# Shaping a minibinder against a ricin B lectin domain

A loop tryptophan is the landmark of this site on a ricin B lectin domain-containing protein from Streptomyces. Around it lie phenylalanines, charged side chains and a patch of small residues. The starting design is a 77-residue minibinder.

Target sequence: MELQAADSNACLAAVDRNGFRAGLDFCTTDWETGLWQVIPVDNSSVEFRTVSGGKCLEVENSGTQAGAAVQVWDCTGGKQMRWQMDLVDPVRNLYQLRPTHTSDRCLDIVNGALELGVNAQSWYCNQTEAQLWRIKPVERRPTS

Starting binder sequence: SMSASEELDRLQAAIVAVMERRGLSVDDVERISDEELDAVYNEAIRRYGLKQALAGLDTASTARRVRAILRRYLARR

Folding the sequences together gives this model.
Amino acid sequence: MELQAADSNACLAAVDRNGFRAGLDFCTTDWETGLWQVIPVDNSSVEFRTVSGGKCLEVENSGTQAGAAVQVWDCTGGKQMRWQMDLVDPVRNLYQLRPTHTSDRCLDIVNGALELGVNAQSWYCNQTEAQLWRIKPVERRPTS
Amino acid sequence: SMSASEELDRLQAAIVAVMERRGLSVDDVERISDEELDAVYNEAIRRYGLKQALAGLDTASTARRVRAILRRYLARR
């Protein structure tokens, strides 16, 4: 799965290393940093796990403040690494992604700048383009 | 804005150009060290004004990225 920021040409990515801050990278299947496993954990939430080492997308230190960093870490089952996917734009198939340790936070791109290299954060849910994500299934590319 | 395909094409072209400037053959990609491929990647970003898409890549992660790009380039050449 790719997590594409709205209709941008950028996808959420992280290196599979504890404390790596998630940010926007190329949308490609040529390497692993922008690829996620979506693992259901209950009736309403999922984990986003790195494909290479199975680390979980989380809000750093279970932070509840707006602007808390989003990173990858070893999966612990904590609410800060469980995400509720809410369909917000059914025409474009865009979701808001809410960490379950809070009620009013969403996965957000800092300053709404949907550009390569910009980090993700936990921010007030506001349904702007900075918080809308297309969750794209990806196929393996032919080897020939 | 630029499509995802166009941005990746620009990165690929920049990497190939830096390989040539350094006298490195793209056909030798599997024999080139991780450290040299990391240097190629960082020069490609700097020289051609590309945005650094994901900060804090380690050498091995960068080298895997460059090899994947070069393997794709070779498969289509």
């Amino acid at each position: 799965m790719e997590l594409q920021a709205a209709d941008s040409n950028a996808c959420l990515a992280a290196v599979d290393r504890n404390g790596f801050r998630a940010g926007l990278d190329f949308c490609t299947t040529d390497w692993e940093t922008g690829l996620w496993q979506v693992i259901p954990v209950d009736n309403s939430s999922v984990e986003f796990r790195t494909v290479s080492g199975g680390k979980c997308l989380e809000v750093e230190n279970s932070g509840t403040q707006a602007g808390a960093a989003v990173q990858v870490w070893d999966c612990t089952g904590g609410k800060q690494m469980r995400w509720q996917m809410d369909l917000v734009d059914p025409v474009r198939n865009l979701y808001q992604l809410r960490p379950t340790h809070t009620s009013d936070r969403c996965l957000d791109i800092v300053n709404g700048a949907l550009e390569l290299g910009v980090n993700a954060q936990s921010w007030y849910c506001n349904q702007t383009e900075a918080q809308l994500w297309r969750i794209k299934p990806v196929e393996r590319r032919p080897t020939s | 804005s630029m499509s995802a395909s166009e941005e990746l094409d620009r990165l690929q072209a920049a990497i190939v150009a830096v390989m040539e400037r350094r006298g490195l053959s793209v056909d030798d990609v599997e024999r080139i060290s991780d450290e040299e491929l990391d240097a190629v990647y960082n020069e490609a970003i700097r020289r051609y004004g590309l945005k650094q898409a994901l900060a804090g890549l380690d050498t091995a992660s960068t080298a895997r990225r460059v090899r994947a790009i070069l393997r794709r380039y070779l498969a289509r050449r």

Nothing here is measured experimentally; all structures and binding effects are computed predictions.

Initially, the binder's first helix rests against target Phe26 and Trp31. A binder loop places Leu54 among target Ala13, Ala14, Phe20, Gly23 and Asp25, while the third helix meets target Trp31 and nearby carboxylates.

## The acidic edge and the binder's central loop

With p.Arg64Gln, the first trial, predicted binding weakens greatly. Binder Arg64, on the third helix, forms a salt bridge with target Glu32 that neutral glutamine cannot make. The variant has no reliable placement on the target, however, so the cause is uncertain. Arginine stays.

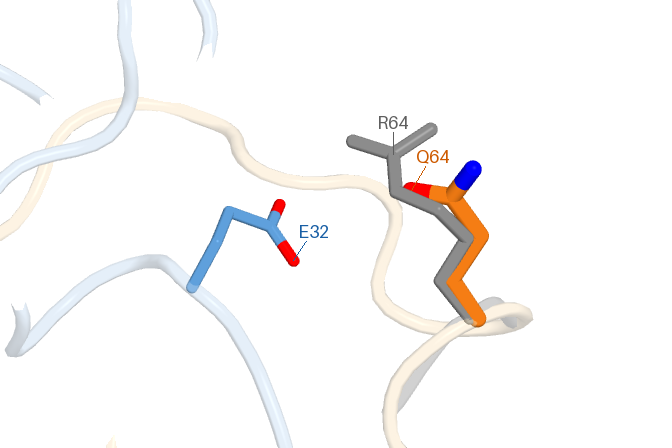
Mutation p.Arg64Gln overlaid on the earlier pose near target Glu32, with the old side chain gray, the new one orange and the target blue. Each close-up shows one of several predicted models, with close polar atoms joined by dashes; only those that persist from model to model count as bonds in the text.

Carrying p.Ala53Lys/p.Leu54Val/p.Arg65Leu, the binder is predicted to hold the target far more loosely. The mutations put a long, charged side chain where alanine meets target Asp25, Phe26 and Leu116, shorten its neighbour, and remove an arginine that engages target Asp25, Trp31 and Thr33. No dependable complex emerges and blame cannot be apportioned, so the starting design stands.

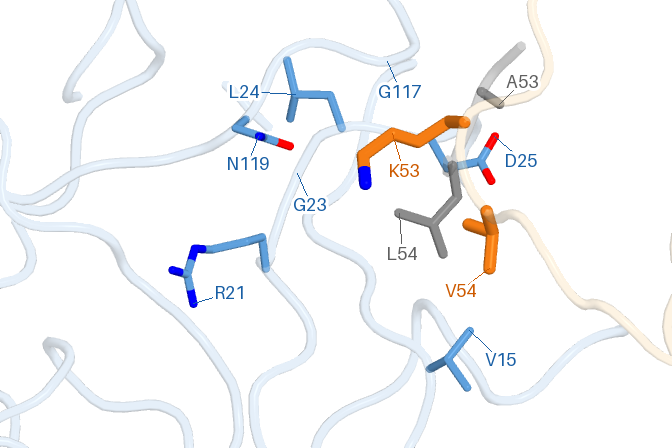
Mutations p.Ala53Lys/p.Leu54Val, with target residues including Gly23, Asp25 and Gly117.

The predicted effect of p.Ala53Gly/p.Ala55Pro on affinity is beneficial. Glycine gives up alanine's packing and its backbone hydrogen bond to target Gly117, but proline now lies against that residue, and the backbone of binder Leu54 gains a hydrogen bond to target Asp25. Flexible glycine and rigid proline may together seat the loop better. Binder Arg64 loses its salt bridge, which suggests that this contact alone does not explain the first trial. Both mutations are kept.

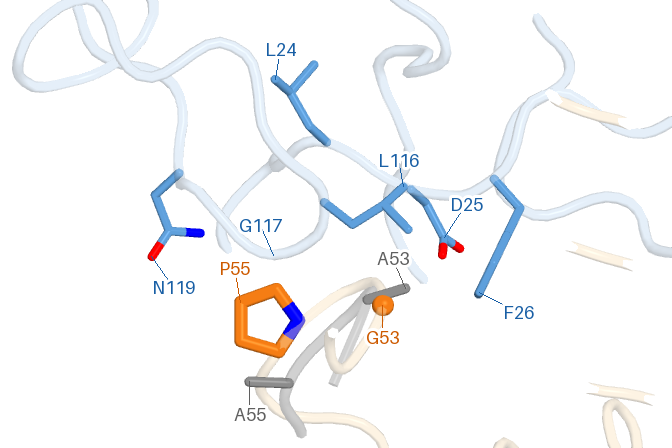
Mutations p.Ala53Gly/p.Ala55Pro beside target Asp25, Phe26, Leu116 and Gly117.

For p.Leu54Ile, in short, the prediction is little change in binding. Isoleucine preserves leucine's packing partners and the backbone bond to target Asp25, and adds target Leu24, while binder Glu7 loses a hydrogen bond to target Asn9. The patch appears to accept either isomer, and leucine remains.

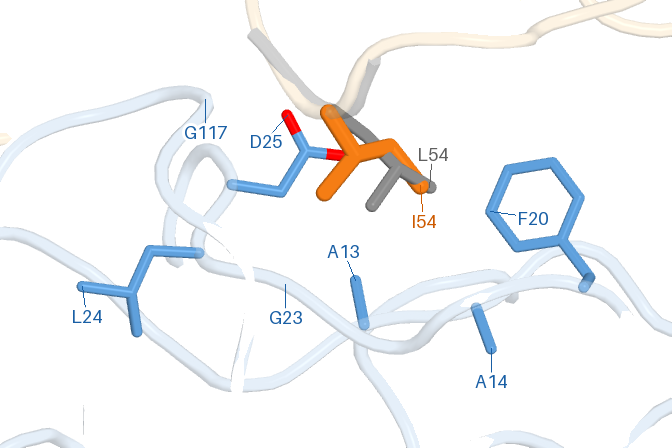
Mutation p.Leu54Ile among target Ala13, Ala14, Phe20, Leu24 and Asp25.

## The amino terminus, the loop and the tryptophan face

The mutation p.Met2Leu seems to help predicted binding. Both residues hydrogen-bond to target Asn9 through the backbone, so the contacts do not explain the gain. Leu2 joins the best design so far.

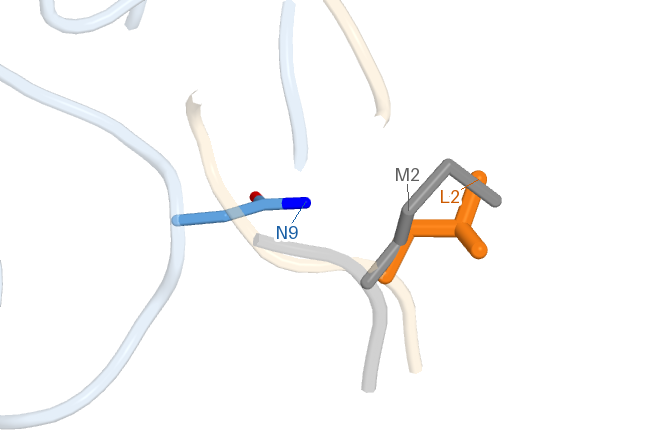
Mutation p.Met2Leu next to target Asn9.

The reversion p.Gly53Ala gives a worse predicted binder. Alanine regains packing with target Asp25 and Leu116 and the bond to target Gly117, and further contacts form nearby, yet binder Leu54 loses its backbone bond to target Asp25. Glycine, which is retained, may permit a loop geometry worth more than those added contacts.

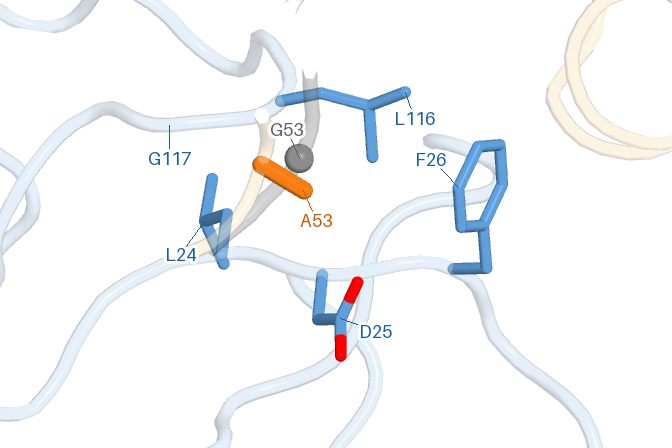
Mutation p.Gly53Ala facing target Asp25, Leu116 and Gly117.

With p.Ile69Thr, computed binding weakens. On the third helix, nonpolar packing against target Trp31 gives way to a hydrogen bond. Although binder Leu11 now also reaches the ring, the broad indole seems better served by isoleucine's hydrocarbon surface. The mutation is dropped.

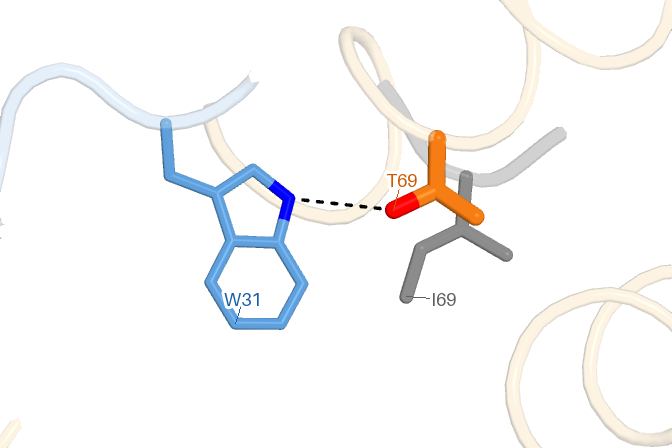
Mutation p.Ile69Thr beside target Trp31.

Given p.Leu2Met/p.Leu74Ala/p.Ala75Arg, the binder is expected to bind much like the best design so far. Position 2 keeps its backbone bond, position 74 has no persistent target contact either way, and Arg75 gains a salt bridge with target Asp30. That bridge might offset the return to methionine, though the trial does not separate the effects. None is carried forward.

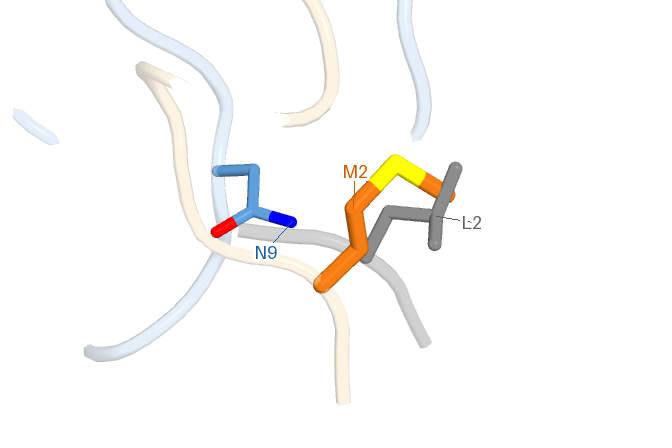
Mutation p.Leu2Met near target Asn9.

## The patch around target Phe20 and its flanks

The modelled effect of p.Leu54Met/p.Leu57Ile/p.Ile69Gln on affinity is strongly detrimental. Methionine lacks leucine's contact with target Gly23 and its backbone bond to target Asp25. Isoleucine settles against target Val15, and glutamine still meets target Trp31, but with a polar side chain. Poorer loop seating or a less hydrophobic partner for the indole could be responsible. The set is discarded.

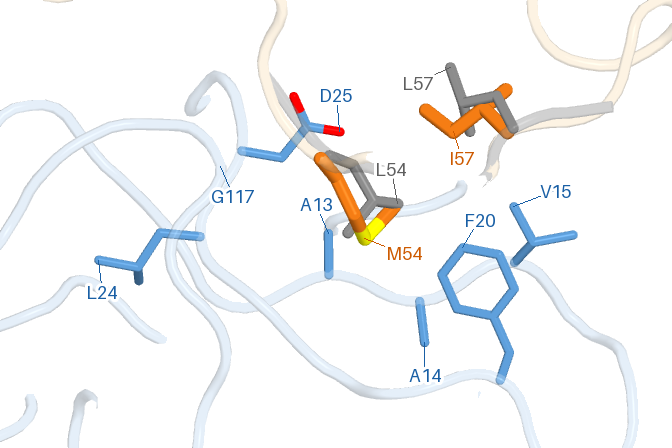
Mutations p.Leu54Met/p.Leu57Ile with target Ala13, Val15, Phe20 and Asp25.

For p.Leu54His, the forecast is much worse binding. Histidine keeps most of leucine's contacts and adds hydrogen bonds to the backbones of target Arg21 and Gly23. A flat, polar ring may fit this patch less well, or cost more to strip of water than those bonds repay. Leucine stays.

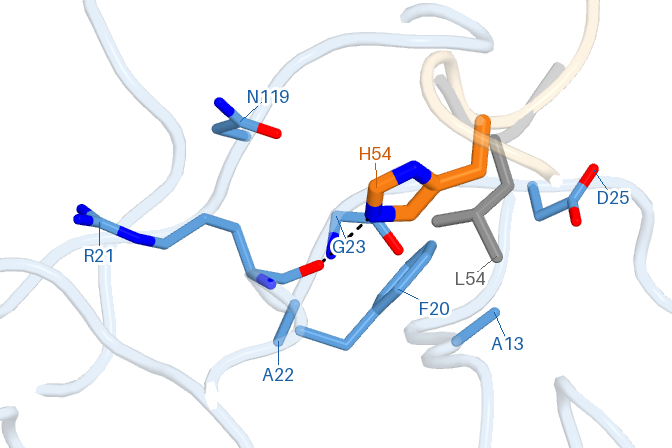
Mutation p.Leu54His among target Phe20, Arg21, Gly23 and Asp25.

The combination p.Leu54Ile/p.Ser61Glu/p.Ala75Arg appears to help computed binding. Isoleucine occupies much the same patch as leucine. Where serine only grazes target Val15, glutamate packs against it and pairs with target Arg17, replacing binder Asp58 as that residue's partner. Binder Arg75 bridges to target Asp30, and binder Ala4 gains contact with target Cys27. Since isoleucine alone made little difference earlier, the charge pairs are plausible contributors, though neither is isolated. All three mutations are adopted.

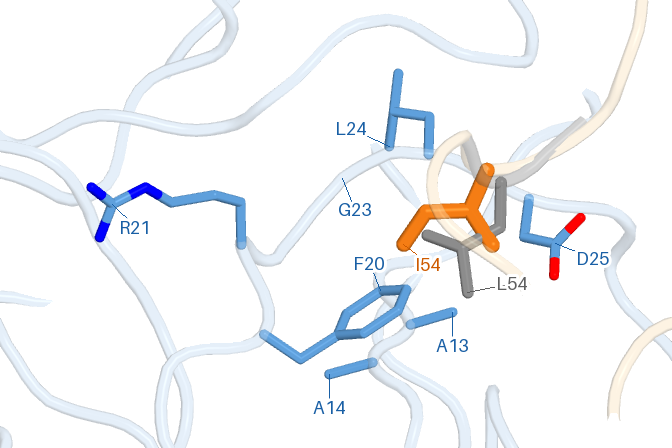
Mutation p.Leu54Ile against target Ala13, Phe20, Gly23 and Asp25.

## The first helix and the central loop

The mutation p.Leu8Glu yields a far worse predicted binder. Leucine lies against target Phe26, Thr28 and Trp31. Glutamate keeps the phenylalanine contact and hydrogen-bonds to the threonine, but leaves the tryptophan and brings negative charge close to target Asp30. Backbone bonds from binder Leu2 and Ile54 also disappear. Repulsion and lost hydrophobic cover probably combine, and Leu8 is kept.

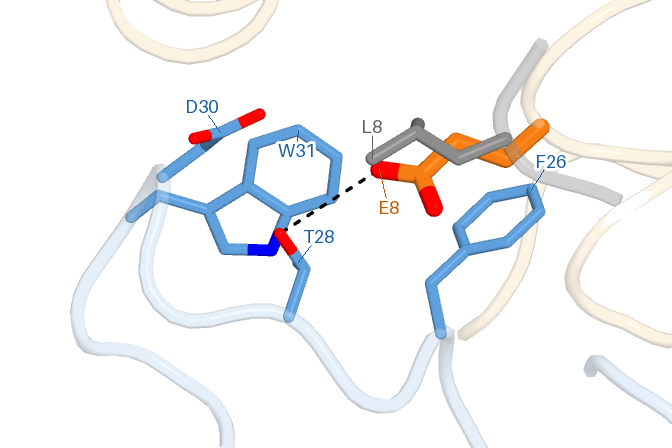
Mutation p.Leu8Glu amid target Phe26, Thr28, Asp30 and Trp31.

With p.Leu2Ile/p.Ile54Val, predicted binding holds roughly steady. Position 2 loses its bond to target Asn9. The shorter valine no longer reaches target Ala13 or Ala22, but keeps the backbone bond to target Asp25 and adds one to target Leu24, perhaps in compensation. The best design so far is unchanged.

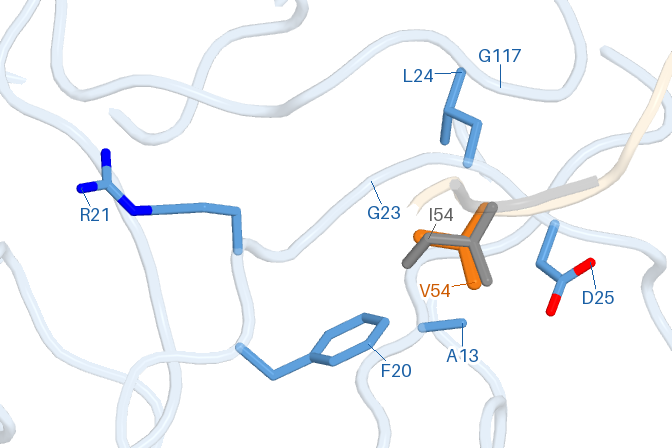
Mutation p.Ile54Val beside target Phe20, Gly23, Leu24 and Asp25.

Bearing p.Ile54Pro, the binder is expected to grip more loosely. Proline loses contact with target Ala13 and Ala22, and the backbone bond to target Asp25 vanishes, consistent with proline's lack of an amide hydrogen. New contacts from binder Gln52 and Leu57 apparently fail to compensate, and isoleucine remains.

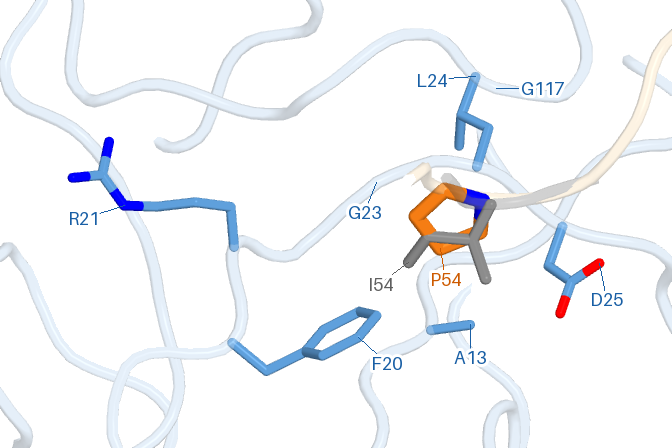
Mutation p.Ile54Pro near target Ala13, Phe20, Gly23 and Asp25.

The computed effect of p.Ile54Pro/p.Ile69Phe on affinity is severely detrimental. Proline again lacks the bond to target Asp25. Phenylalanine takes over isoleucine's contact with target Trp31, while binder Leu8 loses its own, so the bulkier ring may disturb their shared packing. Neither mutation is retained.

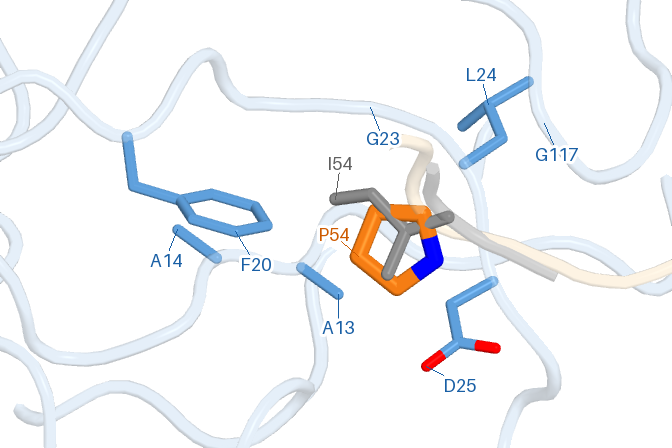
Mutation p.Ile54Pro with target Ala13, Ala14, Phe20 and Asp25.

For p.Ile54Asp/p.Arg75Asn, much worse binding is predicted. Aspartate puts a carboxylate where isoleucine packs beside target Phe20 and Asp25, and asparagine removes a charge paired with target Asp30. Either could be costly, but the variant cannot be positioned reliably, so its contacts are unknown. It is set aside.

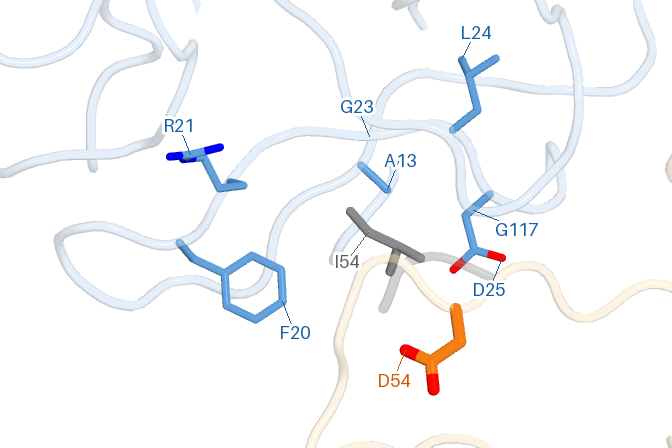
Mutation p.Ile54Asp shown with target Phe20, Gly23 and Asp25.

## The interface as a whole

The overall best design carries p.Met2Leu/p.Ala53Gly/p.Leu54Ile/p.Ala55Pro/p.Ser61Glu/p.Ala75Arg. Its interface is modelled with confidence, and it is predicted to bind far better than the starting design.

Final binder sequence: SLSASEELDRLQAAIVAVMERRGLSVDDVERISDEELDAVYNEAIRRYGLKQGIPGLDTAETARRVRAILRRYLRRR

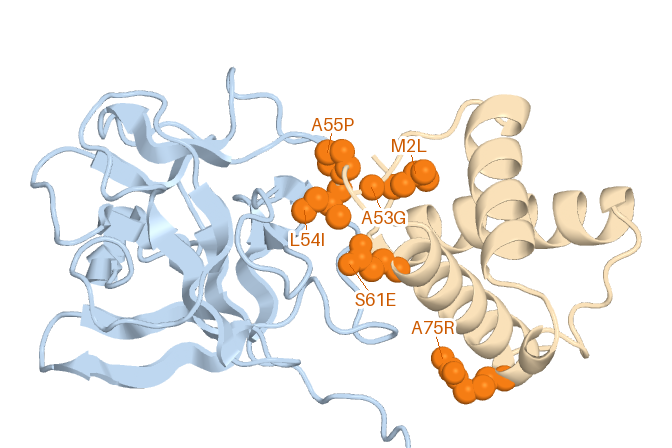
The final complex, with the target pale blue, the binder pale orange and side chains that differ from the start as orange spheres.

The predictions favor an aliphatic residue at binder position 54, with a backbone able to bond to target Asp25: leucine, isoleucine or perhaps valine. They prefer glycine to alanine at 53, at least alongside Pro55, and leucine to methionine at 2, for reasons the contacts leave open. Hydrophobic binder residues Leu8 and Ile69 cover target Trp31. Around this core, the favored design matches charges, pairing binder Lys51, Glu61 and Arg65 with target Glu115, Arg17 and Asp25 respectively, and binder Arg72 and Arg75 with target Asp30. Binder Arg64 is worth keeping, although its role is unresolved.

The same predictions disfavor histidine or proline at binder position 54, glutamate at 8 and threonine at 69. Methionine or aspartate at 54 and glutamine or phenylalanine at 69 are suspect, but are tested only in combination. At this site, a polar side chain's extra hydrogen bond does not appear to repay the loss of a well-fitted hydrophobic one.